Interviewer: An asparagine in a target loop meets both antibody chains at once. The target is an ATP-binding protein from Microbacterium, possibly one domain of it.

Target: MEIRIGIANTGRELNFETSESAETVRASVAKALDASASHVSFADSKGNSYIVPTASLAYVELGTEEARRIGFVG

Starting antibody Fv: VH: QVQLVQSGAEVKKPGASVKVSCKASGYTFTRSSINWVRQAPRQGLEWMGMIIPSLGLARYAQKFKDRVTMTRDTSTSTVYMELSSLRSEDTAVYYCARRGKDPRTGKQKAYWGQGTLVTVSS VL: DIVMTQTPLSLSVTPGQPASISCRSSESLLYFDDLSLLYWYLHKPGQPPQLLIYLASDRASGVPDRFSGSGSGTDFTLKISRVEAEDVGVYYCMQTHRSQVTFGGGTKVEIK

Backbone model:
Amino acid sequence: MEIRIGIANTGRELNFETSESAETVRASVAKALDASASHVSFADSKGNSYIVPTASLAYVELGTEEARRIGFVG
Amino acid sequence: QVQLVQSGAEVKKPGASVKVSCKASGYTFTRSSINWVRQAPRQGLEWMGMIIPSLGLARYAQKFKDRVTMTRDTSTSTVYMELSSLRSEDTAVYYCARRGKDPRTGKQKAYWGQGTLVTVSS
Amino acid sequence: DIVMTQTPLSLSVTPGQPASISCRSSESLLYFDDLSLLYWYLHKPGQPPQLLIYLASDRASGVPDRFSGSGSGTDFTLKISRVEAEDVGVYYCMQTHRSQVTFGGGTKVEIK
């Protein structure tokens, strides 16, 4: 499943495949926000970690396996 | 063009609540976080919290976490900040804001609402 | 929370002369040992704040090149190479490194 993570500070987007469900990803972000964590981690399907400062997290989108790769992060 | 348009000025009594709206246009609403910042008279800028519209999740400044709620309505591209149990010290101008990439230059730019004056007086 | 300390509290500057504003954070603002999550805003009277510098040293869109940011980790500087009348206002540093976004106390810049 494709995941797209918007980084507010740079206007960049992380884009990778994840094996985690939409519910798991949302719960991870909610937990990080509730705990006042400085960052949240995301994993791709290969086990790589992506670490995003919580203050810079602009959006998280989970698409179908055929999600479009054309996008513009504002 | 990107715009953030806020609701009008309000006068409140101590103990009341206020709900300020911020309507966004000119960009994909769910692809940006919205911050709330206030400034009391003769004071500096103070961050109140932020909302991630794509998730409907908010993070609040510790000072306000027990009194503030931030929500959004994706169908109207609007975020809301509600502050309860108002005190005279809450008299301030309240701003919604986002940072985003300016497509003309590729550099960051900040987009601010016009500000909403909330006056708390007995 | 990360405390942001600005000095000086105010500046009175002759037009055309340089100005320098310091911001110190109580913790390192480095993200991945590369980028400092430090921002500079200018708040002019009667206007919303405007972003001048992001990531410690990058000028925001539309900001003149007389504004520059430098520093890394905990010590940061905003410089105005030649102050103009339109530069009057209060300058704030801000960090987004931790869950709590914090501003410095502000530095008021005036023309004398």

How do they fit together?

Designer: All structures and outcomes here are computed, not measured, with each swap's effect inferred from how a predicted interface scores. Numbering runs sequentially along each chain, and residues not marked heavy or light are the target's.

That asparagine, Asn9, hydrogen-bonds with heavy Arg99, light Tyr39 and light Thr96. Heavy CDR2 lies against the helix bearing Val29 and the strand bearing Val60. This design is our first reference.

Interviewer: What do heavy Ser32→Asn, heavy Leu55→Asn, heavy Arg59→His and light Thr96→Gly do together?

Designer: The predicted effect is strongly negative. In the reference, heavy Leu55 rests on Val29 and Val60, and heavy Arg59 on Leu33 and Ala55. The swaps may weaken that packing, and glycine lacks the hydroxyl of light Thr96, but the variant cannot be placed reliably.

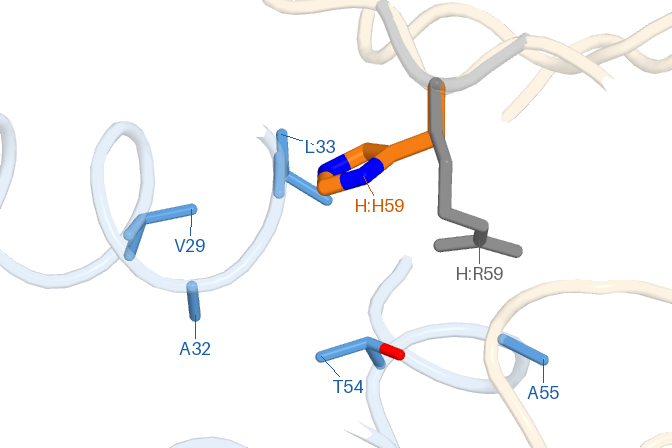
Heavy Arg59→His, overlaid on the reference pose near Val29, Leu33, Thr54 and Ala55, with the old side chain gray, the new orange and target residues blue. Here and below, any dashes link polar atoms that lie close in one sampled model; the discussion ignores those that don't recur across predictions.

Interviewer: And heavy Arg31→Tyr with light Leu37→Ile, light Tyr39→Ser and light Thr96→Leu?

Designer: That variant underperforms badly in silico, with no dependable pose. It replaces the salt-bridge partner of Glu61 and two hydrogen-bond partners of Asn9, so lost polar pairing is a plausible cause.

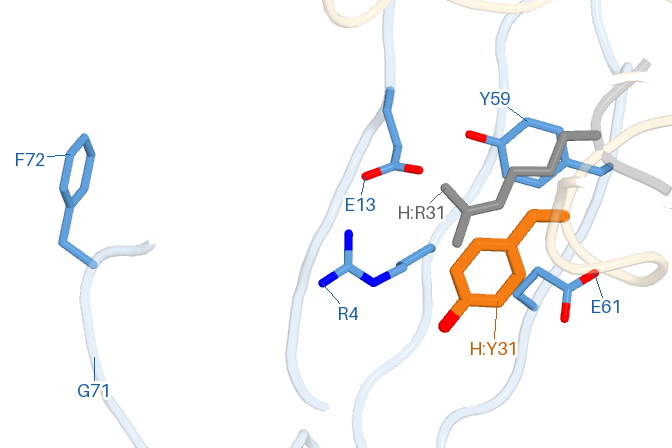
Heavy Arg31→Tyr with Arg4, Glu13, Tyr59 and Glu61.

Interviewer: Heavy Ser33→Val with heavy Arg59→Tyr?

Designer: Far inferior by the score, and its placement is uncertain. Heavy Ser33 only grazes Leu57 and Ala58, while heavy Arg59 hydrogen-bonds to the Thr54 backbone. Either the branched valine or the rigid ring might fit poorly.

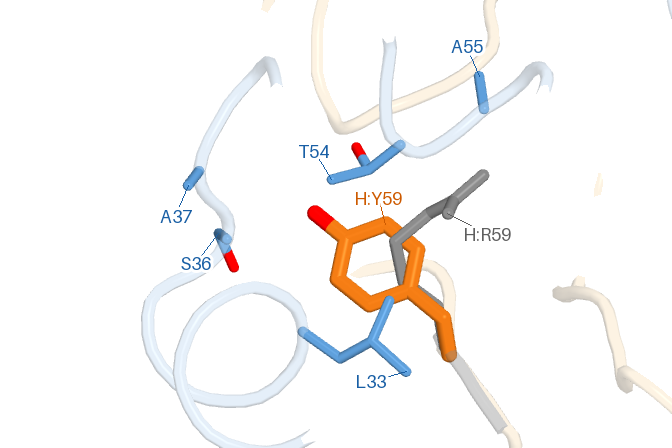
Heavy Arg59→Tyr, overlaid on the reference pose near Leu33, Thr54 and Ala55.

Interviewer: What about heavy Ser54→Ile alone?

Designer: It is predicted to be severely damaging. This CDR2 serine sits against Tyr59 and hydrogen-bonds to the Val60 backbone. No clear pose emerges, but isoleucine's extra bulk and missing hydroxyl probably suit that strand poorly.

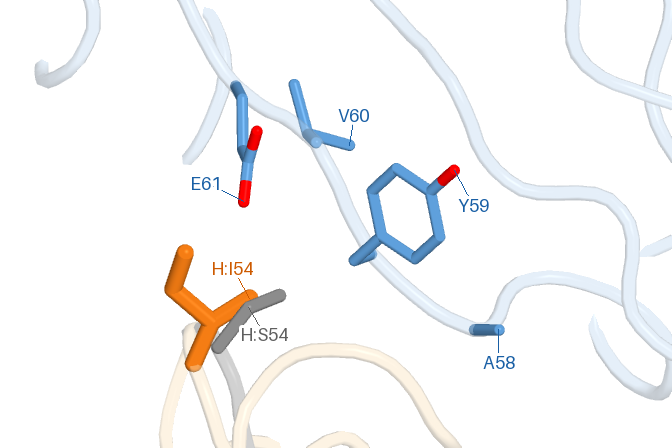
Heavy Ser54→Ile beside Ala58, Tyr59, Val60 and Glu61.

Interviewer: Light Leu55→Asp with light Arg98→Gly?

Designer: This is a better predicted binder and becomes the reference. Light Asp55 only skims Asn9, and the CDR3 glycine gives up a hydrogen bond to Ser38. The benefit may be indirect: despite some losses elsewhere, heavy Met50 now meets Ala55 and heavy Gln108 bonds to the Asn9 backbone.

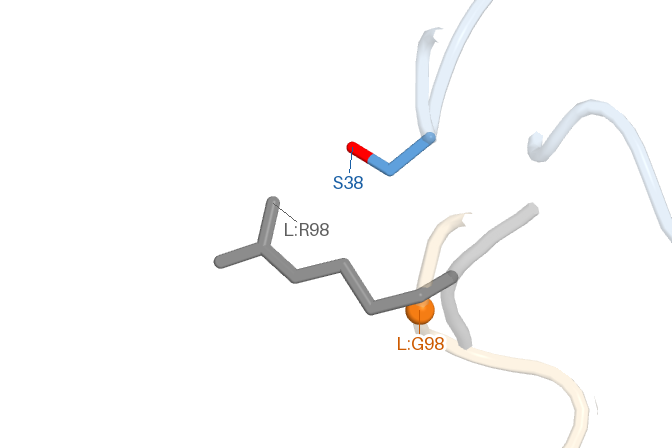
Light Arg98→Gly beside Ser38.

Interviewer: From there, heavy Ser32→Gly and light Gly98→Leu?

Designer: The pair underperforms in silico. Heavy position 32 stays marginal, while light Leu98 settles against Ser38 and heavy Met50 leaves Ala55. These contacts do not clearly explain the decline.

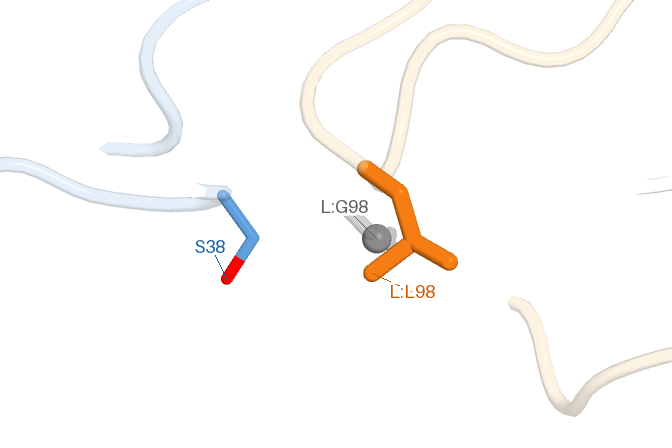
Light Gly98→Leu beside Ser38.

Interviewer: How about heavy Ile52→Lys, heavy Leu55→Ile, heavy Gly56→Gln and light Tyr31→Val?

Designer: A much poorer predicted binder, with no trustworthy pose. A charge replaces the isoleucine that covers Leu57, and the tyrosine ring on Pro53 disappears. Either could spoil nonpolar packing.

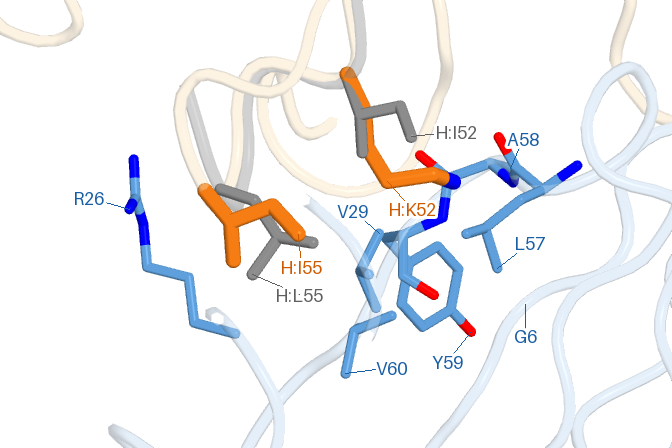
Heavy Ile52→Lys and heavy Leu55→Ile, overlaid on the reference pose near Arg26, Val29, Leu57 and Val60.

Interviewer: Take heavy Leu55→Trp with light Tyr31→Glu, light Thr96→Gly and light Gly98→Tyr.

Designer: The predicted effect is negative. Tryptophan reaches further, to Val25 and Leu62, but neighbouring heavy Ser54 loses its hold on Tyr59 and Val60. Light Glu31 bonds to His39, abandoning Ile51 and Pro53. Those losses may outweigh the added packing.

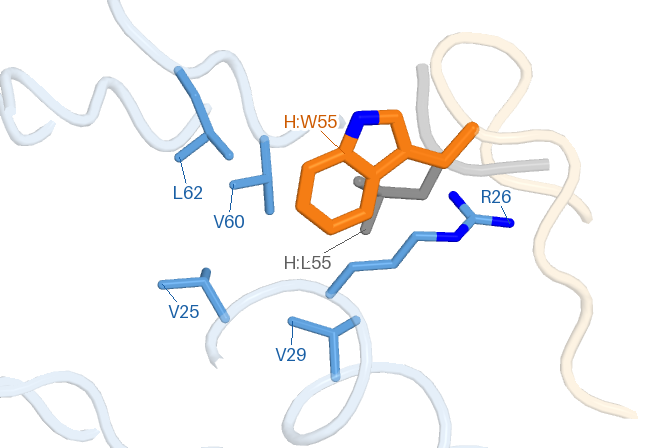
Heavy Leu55→Trp among Val25, Arg26, Val29, Val60 and Leu62.

Interviewer: And heavy Arg99→Tyr, in CDR3?

Designer: It is predicted to be tolerated, scoring about the same, so the reference stands. A hydrogen bond to Asn9 gives way to packing against it, apparently an even trade.

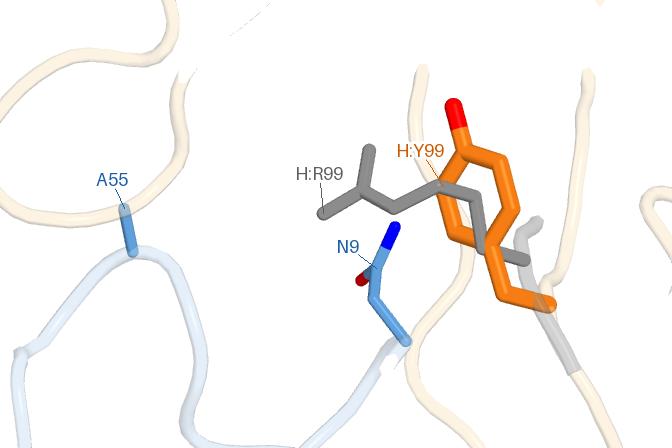
Heavy Arg99→Tyr with Asn9 and Ala55.

Interviewer: What of heavy Arg59→Lys, light Asp55→Leu, light Thr96→Ser and light Gln100→Ser?

Designer: This variant is far superior by the score, and all four swaps carry forward. Lysine keeps arginine's contacts with Leu33 and the Ala37 backbone, adding a hydrogen bond to Thr54. Light Ser96 bonds to Ser56, which threonine only brushes. The restored light Leu55 leans on Asn9, and light Ser100 makes no lasting contact. Better polar pairing with the Thr54 loop may matter, though no swap is isolated.

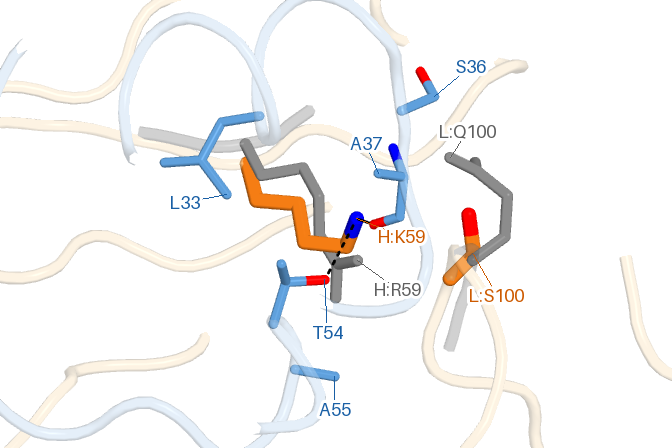
Heavy Arg59→Lys and light Gln100→Ser with Leu33, Ser36, Ala37, Thr54 and Ala55.

Interviewer: What does heavy Arg99→Tyr do in this background?

Designer: It outperforms the reference in silico and is kept. Here the arginine has no stable target partner, so the ring gains packing on Asn9 without sacrificing a hydrogen bond, which may explain the different result. Heavy Ser33 also gains a backbone-to-backbone bond with Ala58.

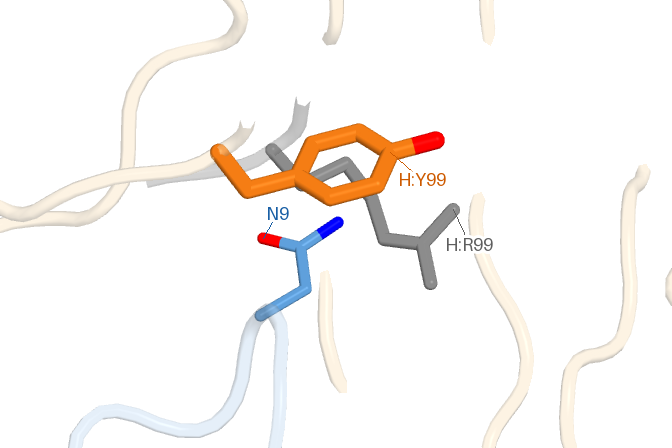
Heavy Arg99→Tyr beside Asn9.

Interviewer: Heavy Leu57→Gln with light Ser96→Tyr?

Designer: Together they are predicted to be highly damaging. The leucine spans Arg26, Val29, Ala30 and Leu33 on the helix. Glutamine makes bonds to the backbone there but packs only against Ala30. Light Tyr96 reaches Asn9 while losing serine's side-chain bond to Ser56. The new hydrogen bonds seem poor compensation.

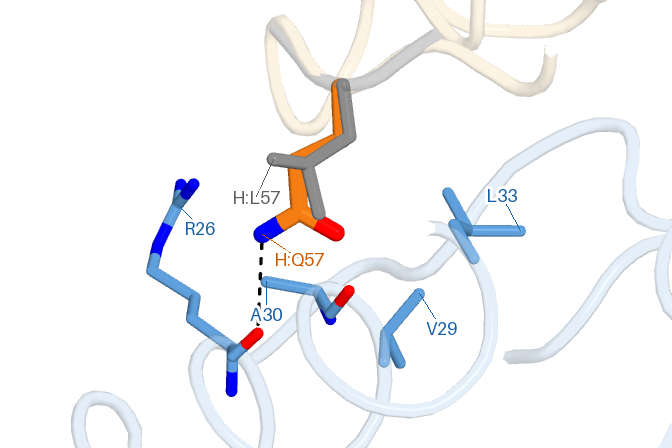
Heavy Leu57→Gln with Arg26, Val29, Ala30 and Leu33.

Interviewer: And heavy Leu57→Ala by itself?

Designer: Far inferior by the score. Alanine scarcely reaches Leu33 and leaves the rest of that patch, while heavy Leu55 loses its backbone bond to Arg26. This single swap suggests the helix needs a sizeable nonpolar partner, consistent with the glutamine variant.

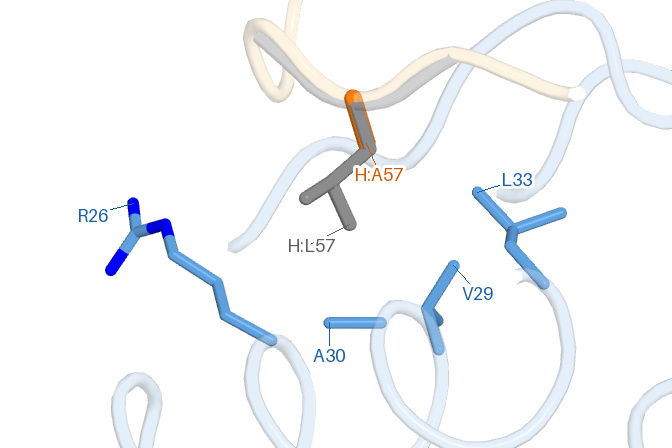
Heavy Leu57→Ala with Arg26, Val29, Ala30 and Leu33.

Interviewer: How does heavy Arg31→Asn fare?

Designer: It is a poorer predicted binder. This CDR1 arginine lies against Tyr59 and forms a salt bridge with Glu61, whereas the short, neutral asparagine just grazes Tyr59. Those interactions appear worth having despite the like charge of Arg4 nearby.

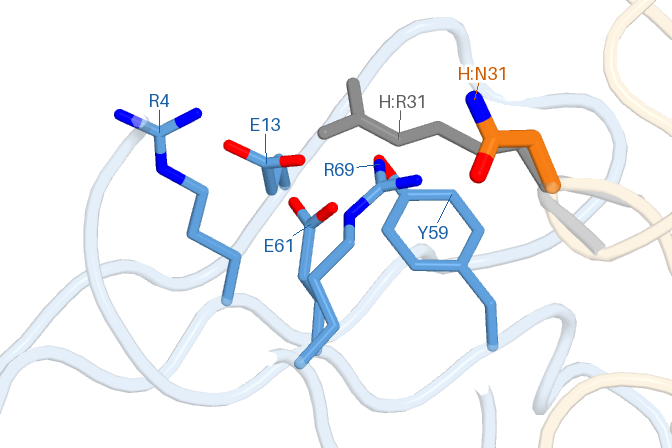
Heavy Arg31→Asn with Arg4, Tyr59 and Glu61.

Interviewer: Heavy Thr30→Arg with light Tyr39→Leu?

Designer: The predicted effect is roughly neutral, and neither is kept. Heavy Arg30 reaches Phe72. Light Leu39 still rests on Asn9 but, lacking a hydroxyl, loses the bond to its backbone. Gains and losses may cancel.

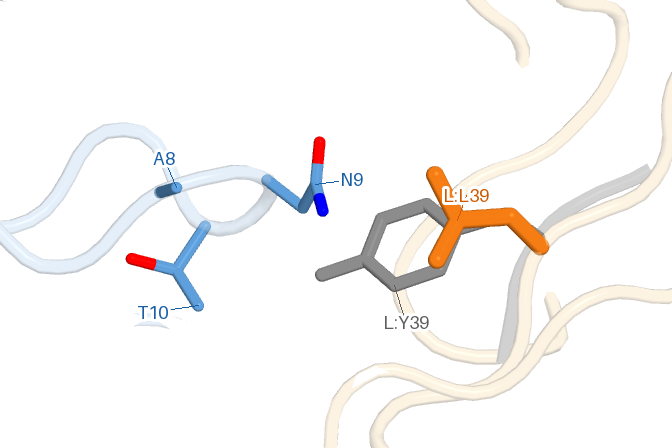
Light Tyr39→Leu beside Ala8, Asn9 and Thr10.

Interviewer: And heavy Ser33→Lys with light Tyr31→Asn?

Designer: That variant underperforms in silico, and the pose shifts. Lysine bonds to the Ala55 backbone in place of serine's contacts with Ala58. Asparagine keeps none of the tyrosine's packing across Ile7, Ile51, Val52 and Pro53. Either change could be responsible.

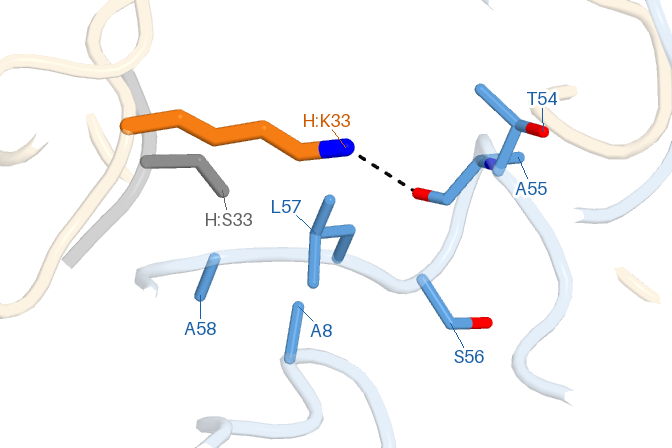
Heavy Ser33→Lys near Ala55, Ser56, Leu57 and Ala58.

Interviewer: Which design ranks highest overall?

Designer: The one with heavy Lys59, heavy Tyr99, light Ser96, light Gly98 and light Ser100. It is a far better predicted binder than the start, with a confidently modelled interface.

Its sequence: VH: QVQLVQSGAEVKKPGASVKVSCKASGYTFTRSSINWVRQAPRQGLEWMGMIIPSLGLAKYAQKFKDRVTMTRDTSTSTVYMELSSLRSEDTAVYYCARYGKDPRTGKQKAYWGQGTLVTVSS VL: DIVMTQTPLSLSVTPGQPASISCRSSESLLYFDDLSLLYWYLHKPGQPPQLLIYLASDRASGVPDRFSGSGSGTDFTLKISRVEAEDVGVYYCMQSHGSSVTFGGGTKVEIK

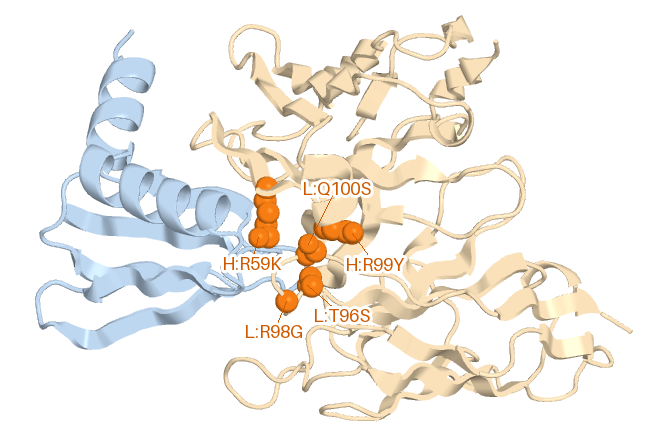
The whole final complex, with the target pale blue, the binder pale orange and side chains that differ from the start as orange spheres.

Interviewer: So what does this target want from a binder?

Designer: The predictions favor a substantial nonpolar side chain on the helix at heavy Leu57, a small hydroxyl beside the Val60 backbone at heavy Ser54, and a long positive side chain reaching Glu61 at heavy Arg31. Heavy Tyr99 is favored against Asn9 when arginine there has no partner.

With less certainty, because the swaps come in groups, they favor heavy Lys59 and light Ser96 bonding to Thr54 and Ser56, an aromatic light Tyr31 over Pro53, and glycine at light position 98. They argue against shrinking heavy Leu57 or making it polar, putting a bulky hydrophobe in place of heavy Ser54, and giving up the salt bridge to Glu61.